The target was phosphohistidine phosphatase from Halomonas.

Target sequence: MPRELLLLRHGKSDWSKPVCDMARPLKQRGKRGSRRMGAWLAREGRVPERILTSPAERARATAETCAKAMGLARDAVVIEASLYEAGPEALVQAVACCPAAVSRLMVVGHNPGLEALLVWLLPESPPVPDDGKLLPTASLARLTLDGPWSSLGAGKARLVEIQRVRELPADLP

Starting binder sequence: QILLYILQDLDDDDNDAEDREDMENAFKRALRERLGGGDDDIAAAIDGLEFTPETIRYYMEFFQRLLQ

The predicted pose of the binder on its target:
Amino acid sequence: MPRELLLLRHGKSDWSKPVCDMARPLKQRGKRGSRRMGAWLAREGRVPERILTSPAERARATAETCAKAMGLARDAVVIEASLYEAGPEALVQAVACCPAAVSRLMVVGHNPGLEALLVWLLPESPPVPDDGKLLPTASLARLTLDGPWSSLGAGKARLVEIQRVRELPADLP
Amino acid sequence: QILLYILQDLDDDDNDAEDREDMENAFKRALRERLGGGDDDIAAAIDGLEFTPETIRYYMEFFQRLLQ
């Protein structure tokens, strides 16, 4: 049974105030984008059974807003401290520890680590859009894995799609 | 690192003018904190930073190498 990994970069953040980075909130349009992404995942039948999120407020709020739009209970969102300022190695470790019974896992985190993980998991470099940006804010990469979570390795995933928030269908709530 | 996080958000193409101004100010503030105050030449260089798509990518590459 193929497992799916959803990599979601947190939504648009509010840089207007001099808060510590851990506490930096989403902008309202970042919250809206997170809700629309969750609604889209629900409509497409891609609701994850578990969401791992960086503890940074912008990531946690993205994860919780997305989960609410998908009808997930709040305890489906698990805060994972190692995802903050994570390189690809820490991200791989967190994903590899996912319970075997989970079929679809979402990770909400940050660039450059999320992009690095995405590239590392694929056997070939993914196509990059005209603007040169692989995973802008609020974008989701959907991957399928050939084996269990514990066997996650270089080139062991297949890219199914990358969905940018700005390219979501207009008829989402 | 916060400097890379700011640059990653600046690189998005859905930023409005207010977003860019806020992020540029945040980057300059974070950079001043790390380089220390009191050097007028450093302060002037920081104040004079430009944030075009080309320079943002250059800054990202520069700071990414420092982490390696």

All structures and outcomes below were computed by structure prediction, and none was measured in an assay.

## Trial 1

The change was Y5→E + R57→W, and the predicted hold on the target was looser than the starting design's. In the binder's first helix, Y5 had rested against target Y84, E85 and H110 and hydrogen-bonded to the E85 backbone. E5 formed a salt bridge with target R58 but brought negative charge close to D21 and E85, a plausible cost. Binder W57, in the fourth helix, lost the arginine's marginal contact with target D131. The starting design remained the running best.

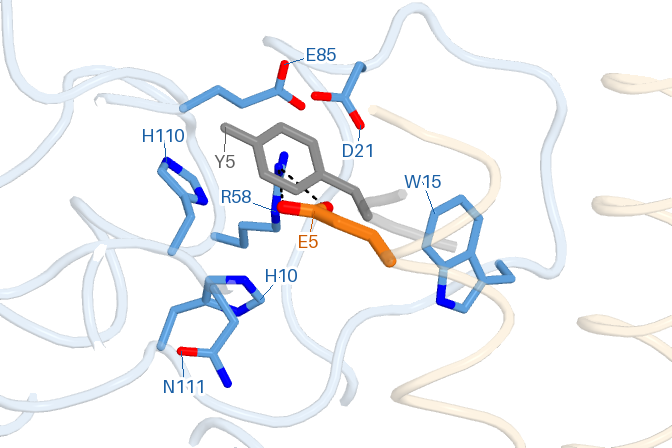
Y5→E near target D21, R58 and E85, with the old side chain in gray, the new one in orange and target residues in blue. Only one of the repeated predictions is pictured each time, with dashes for its possible hydrogen bonds; the text follows the consensus of the predictions, so the two can differ.

## Trial 2

When Q1→F + D14→E was applied, predicted binding was essentially unchanged. Binder F1 only grazed target E85, as Q1 had. In the loop after the first helix, binder D14 had formed a salt bridge with target K12 and a backbone hydrogen bond to R29. The longer E14 paired with target R166 instead, apparently an even exchange. Neither mutation was kept.

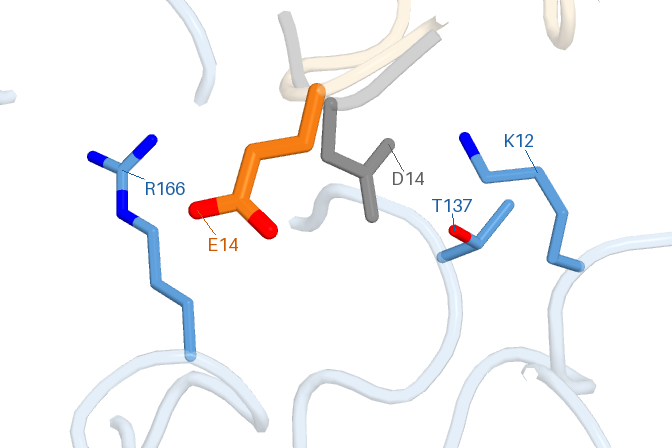
D14→E with target K12, T137 and R166.

## Trial 3

With I6→A + Q8→N in the first helix, engagement was predicted to be preserved. Binder A6 still touched target W15 despite its smaller size. N8 stayed against target N111 but traded the glutamine's hydrogen bonds to N111 and R9 for a backbone bond to K133. Binder Y5 gained contact with target W15 and D21, while binder D12 lost bonds to K12 and T137. The running best was unchanged.

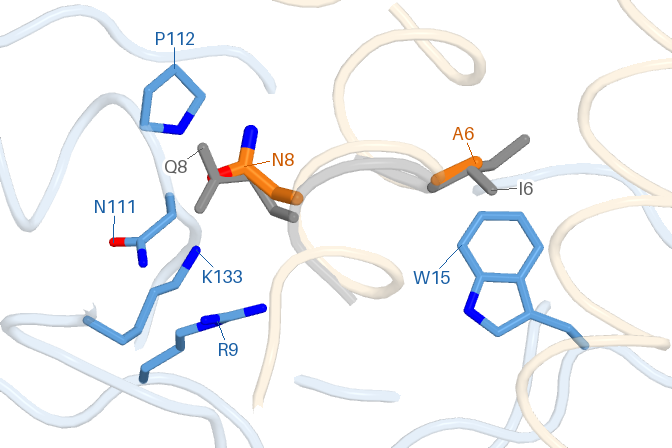
I6→A and Q8→N with target R9, W15, N111 and K133.

## Trial 4

The mutations were Y5→E + Q8→Y, and the modelled hold loosened. Binder E5 gave up the tyrosine's contacts for a hydrogen bond to target H10, contact with W15 and a salt bridge with R58. Binder Y8 lay against target N111 and P112 without the glutamine's hydrogen bonds. Both were discarded. As in trial 1, the R58 pairing came with a poorer result, suggesting that a carboxylate did not replace what the ring provided.

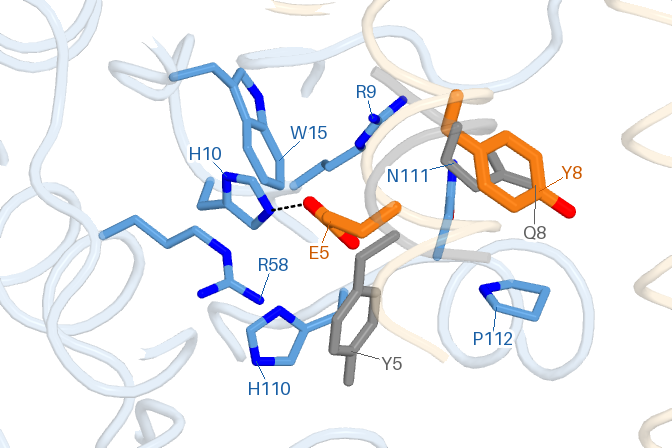
Y5→E and Q8→Y with target H10, W15, R58, N111 and P112.

## Trial 5

When D13→Q + D19→W was introduced, predicted binding weakened sharply. Binder loop residue D13 had paired with target R166, though close to the like charge of D131, and Q13 only brushed both. In the second helix, binder D19 had formed salt bridges with target K27 and R29, whereas W19 simply leaned on K12 and K27. Removing these acids from a basic surface probably explained the loss, although their shares could not be separated. Neither mutation was retained.

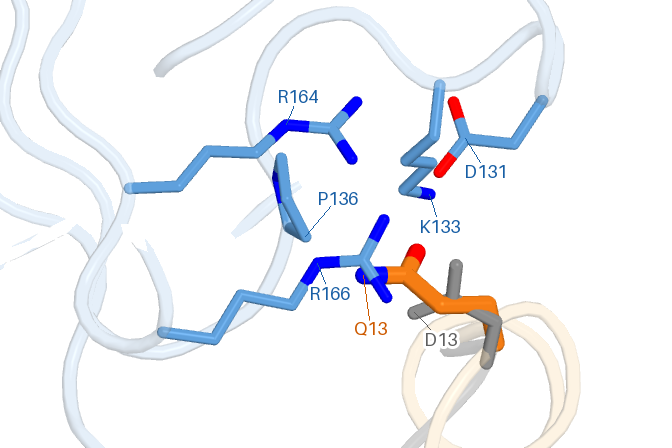
D13→Q with target D131, R164 and R166.

## Trial 6

With Q1→M + I2→V at the binder's N-terminus, engagement was predicted to be enhanced. M1 settled against target E85, which Q1 had only skimmed. The smaller V2 kept contact with target D21 but left W15. Further along, binder Q8 and D12 gained bonds to target K133, and D12 released T137. The benefit may have come from closer terminal packing or from this rearrangement. The variant became the running best.

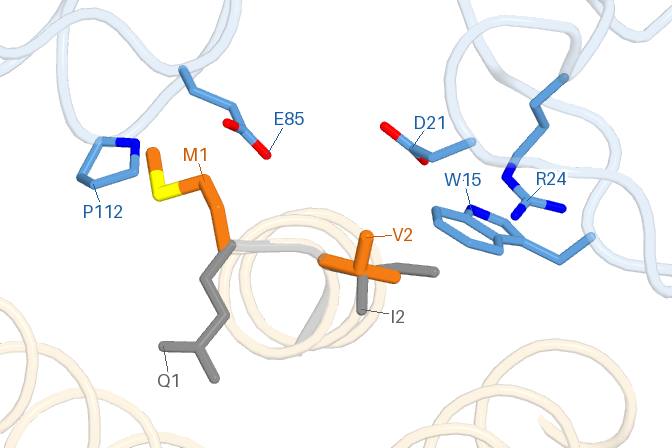
Q1→M and I2→V with target W15, D21 and E85.

## Trial 7

The change was D12→N + A26→L, and the computed hold was looser. Binder loop residue D12 had formed salt bridges with target R9 and K133 and touched P136, while the neutral N12 hydrogen-bonded to T137 instead. In the second helix, binder L26 made fuller contact with target W15 than alanine had. Binder Q8 lost its hydrogen bonds to target N111 and K133. The contacts did not reveal which mutation was responsible, and both were dropped.

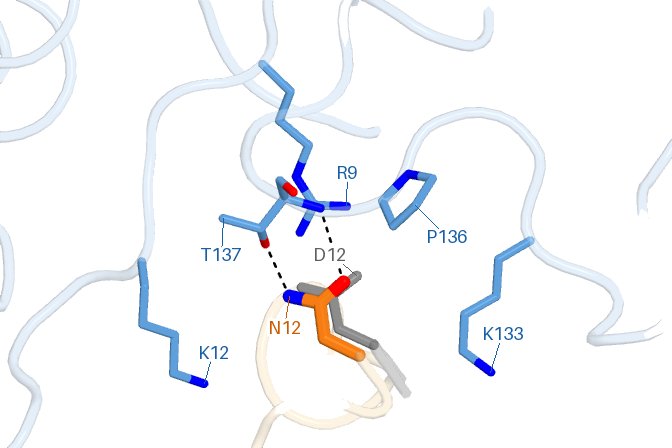
D12→N with target R9, K133, P136 and T137.

## Trial 8

When I6→L + R57→M was applied, predicted binding stayed about level. Binder L6 lay against target W15 as isoleucine had, consistent with a conservative hydrophobic swap. M57 lost only the arginine's faint contacts with target D131 and G132. Binder Q8 shed hydrogen bonds to target N111 and K133, while binder D12 regained those to T137. The running best stood.

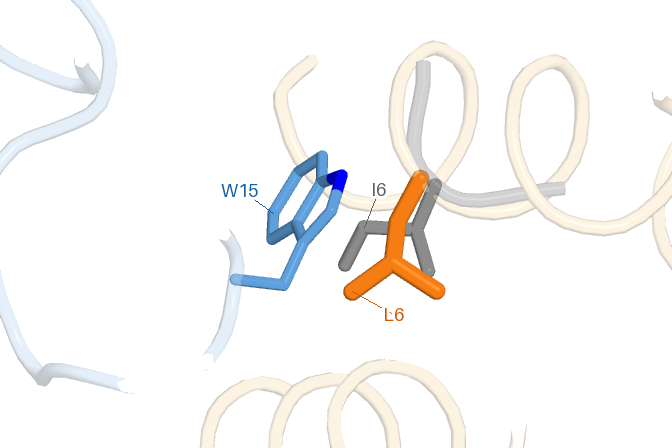
I6→L beside target W15.

## Trial 9

With D14→G + D16→T in the binder's loop, engagement was expected to improve. G14 gave up the salt bridge with target K12 and the backbone bond to R29, and T16 remained at the fringe of R29, as D16 had been. These direct contacts did not explain the gain. Glycine's flexibility, or less crowding of negative charge, may have helped the acidic loop settle. Binder D11 gained a backbone bond to target K133 and binder D12 bonded to T137, although Q8 lost bonds to N111 and K133. Both mutations joined the running best.

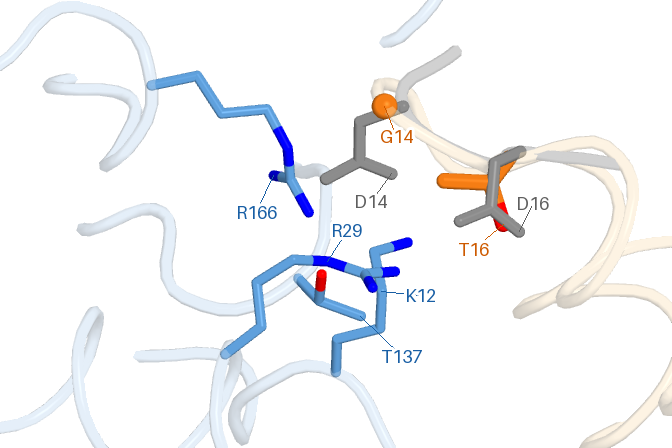
D14→G and D16→T with target K12, R29 and R166.

## Trial 10

The mutations were D9→Y + D11→N, and the predicted hold was far looser. In the first helix, binder D9 had formed a salt bridge with target R9 while touching and hydrogen-bonding to W15. Binder D11 had engaged target K133 through both its charge and its backbone. The variant could not be placed reliably, so its contacts were unknown. Losing the charges, or adding bulk at position 9, may have disrupted the fit. It was set aside.

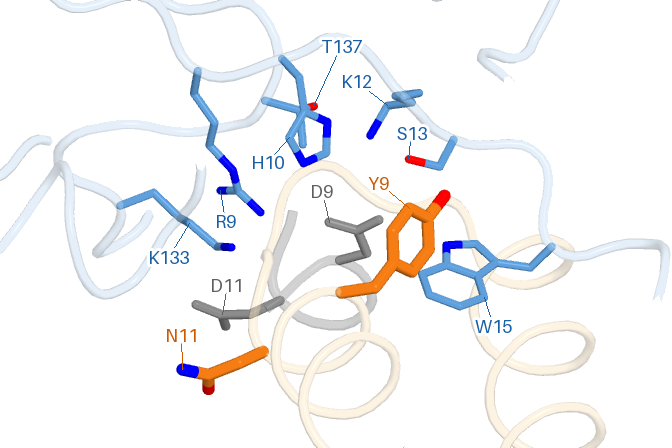
D9→Y and D11→N with target R9, W15 and K133.

## Trial 11

When I6→A + D19→E was introduced, modelled binding weakened. Binder A6 still touched target W15, and E19 kept the salt bridges with target K27 and R29. However, binder D11 lost its salt bridge with target K133, and binder D12 switched from K12 to R9. Since I6→A had been tolerated in trial 3, the longer glutamate may have shifted the loop, though the surrounding sequence differed between those trials. Neither mutation was kept.

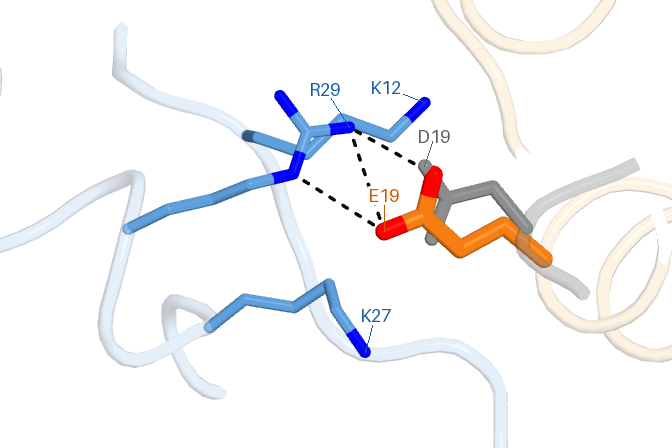
D19→E with target K12, K27 and R29.

## Trial 12

With D12→Q + D22→E, engagement was predicted to be severely impaired. Binder Q12 still reached target T137 and touched P136, but lost the K12 salt bridge and the bond to the T137 side chain. In the second helix, binder E22 left target W15 and paired with K27, while staying near the like charge of target D14. Binder Y5 lost its contact with target Y84 and its bond to the E85 backbone. The longer side chains may have displaced the first helix, and the pair was rejected.

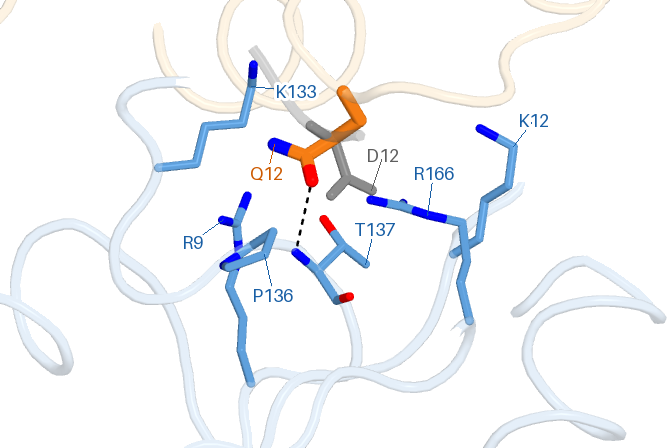
D12→Q with target K12, P136 and T137.

## Trial 13

The change was Y5→N + D9→W, and the computed hold was much looser. No dependable binding arrangement emerged. The mutations removed both the binder ring that had met target Y84, E85 and H110 and the binder carboxylate that had linked target R9 and W15. As in trial 10, a large aromatic at position 9 may not have fitted, but it was not tested alone. The running best was retained.

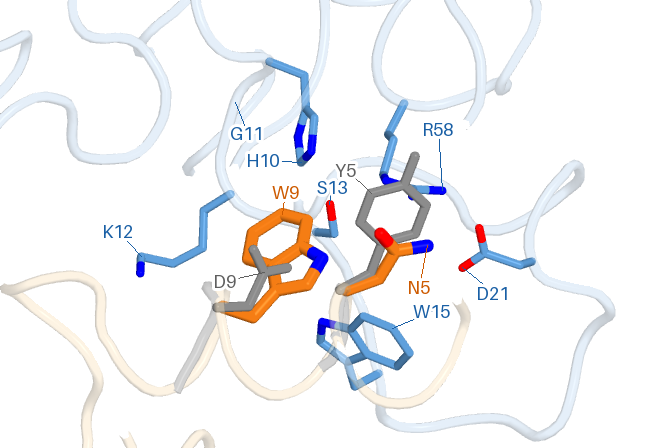
Y5→N and D9→W near target H10, W15, D21 and R58, with the variant laid onto the earlier design's pose.

## Trial 14

When D9→I + N15→E was applied, predicted binding fell steeply. Binder I9 touched target W15 but could supply neither the hydrogen bond to it nor the salt bridge with R9. In the loop, binder E15 exchanged the asparagine's hydrogen bond to target K12 for salt bridges with K133 and R166. Binder M1 and Y5 lost interactions with target E85. Together with trials 10 and 13, this suggested that position 9 needed aspartate's polar chemistry as well as contact with W15. The variant was discarded.

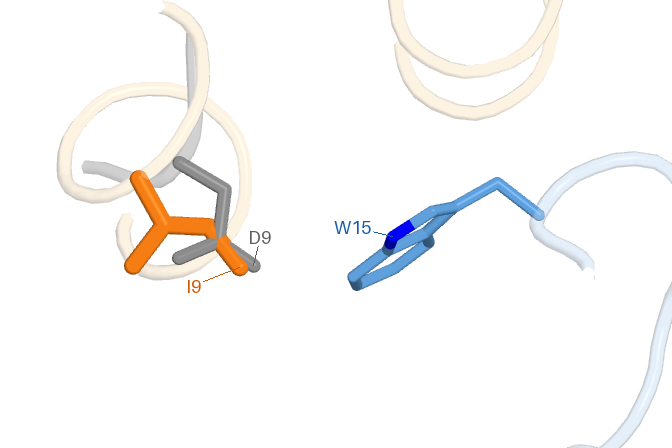
D9→I beside target W15, with the old binder laid onto the new pose.

## Trial 15

With Q8→H + D12→S, engagement was expected to be maintained. Binder H8 reproduced the glutamine's backbone bond to target R9 and its contacts with N111 and P112. Binder S12 lost the salt bridge with target K12 but kept the hydrogen bonds to the T137 side chain and backbone. Charge at position 12 therefore appeared dispensable when a small hydrogen-bonding residue took its place. The running best did not change.

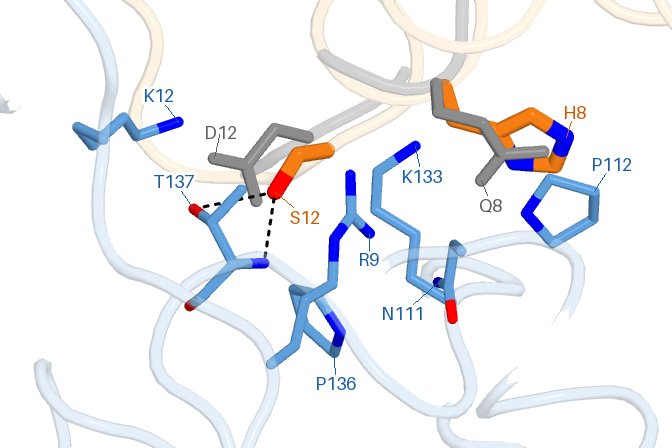
Q8→H and D12→S with target R9, K12, N111, P112 and T137.

## Trial 16

The mutations were I6→W + G14→Q, and the modelled hold loosened greatly. Binder W6 stayed against target W15. Binder Q14 made hydrogen bonds to target R29 and T137 that glycine had lacked, but binder D12 and D13 lost bonds to target K12. The bulk of W6 or a reshaped loop could have outweighed the new bonds, although the similarly sized E14 had been tolerated in trial 2. Neither mutation was carried forward.

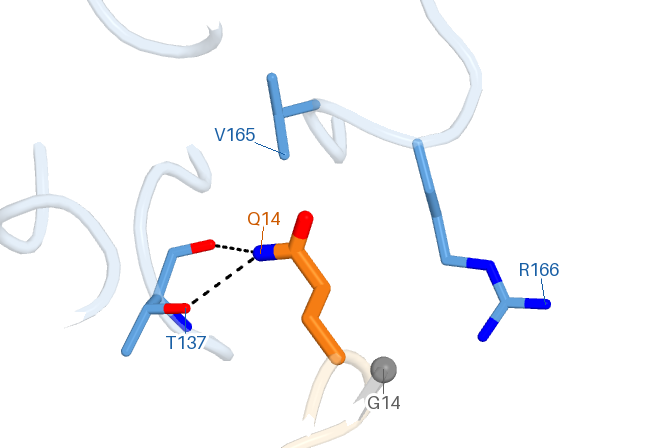
G14→Q with target T137, V165 and R166.

## Trial 17

When Y5→L + M23→Y was introduced, predicted binding was about the same. Binder L5 left target Y84, E85 and H110 for W15. In the second helix, binder Y23 kept the methionine's contact with target W15, reached K27 and hydrogen-bonded to the S13 backbone. Binder M1 and V2 lost contact with target E85 and D21, respectively. Either leucine was an adequate hydrophobic substitute or Y23 offset its cost. The variant was not adopted.

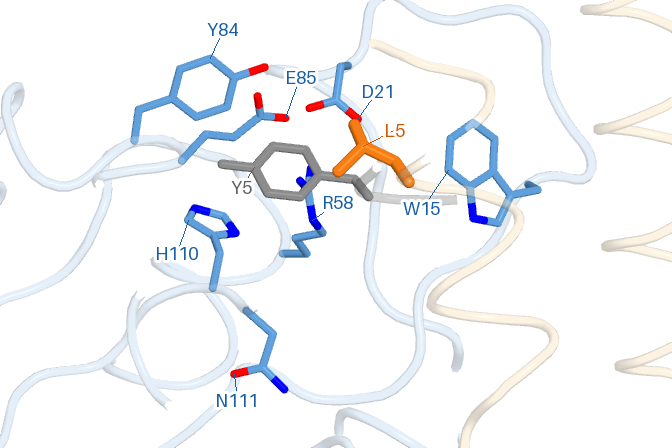
Y5→L with target W15, Y84, E85 and H110.

## Final design and target preferences

The best design overall came from trial 9 and carried Q1→M + I2→V + D14→G + D16→T. It had a confidently modelled interface and was predicted to bind far better than the starting design.

Final binder sequence: MVLLYILQDLDDDGNTAEDREDMENAFKRALRERLGGGDDDIAAAIDGLEFTPETIRYYMEFFQRLLQ

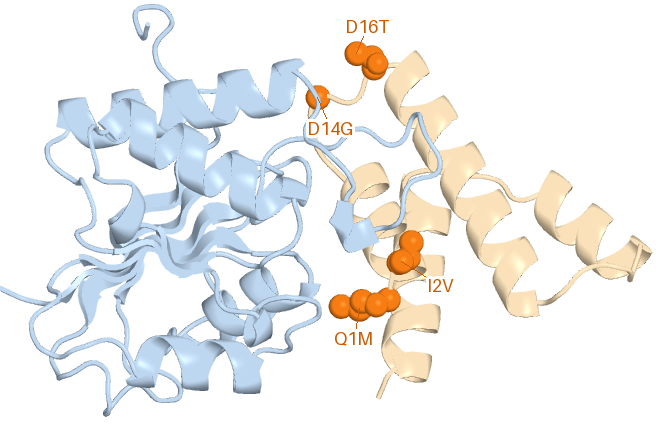
The final complex, with the target in pale blue, the binder in pale orange and side chains that differ from the start as orange spheres.

Because mutations were always paired, the preferences at single positions remained inferences. The predictions favored acidic binder residues facing the target's basic ones: D9 at R9 and W15, D11 at K133, D13 at R164 and R166, and D19 at K27 and R29. The evidence was strongest for D9, as every variant that replaced it fared far worse.

They also favored nonpolar contact around target W15, supplied by binder I6, M23 and A26, and a sizeable hydrophobic residue at binder position 5, where tyrosine met target Y84, E85 and H110. Position 12 suited a small hydrogen-bonding partner for target T137, either aspartate or serine. M1 with V2, and G14 with T16, were each favored as pairs. Alanine or leucine at position 6, and asparagine or histidine at position 8, could be tolerated.

The predictions disfavored variants with glutamate or asparagine at binder position 5, tryptophan at 6, amides at 11 to 13, or longer side chains at 19 and 22. New salt bridges and hydrogen bonds were poor guides on their own, since they often appeared in variants predicted to bind more weakly.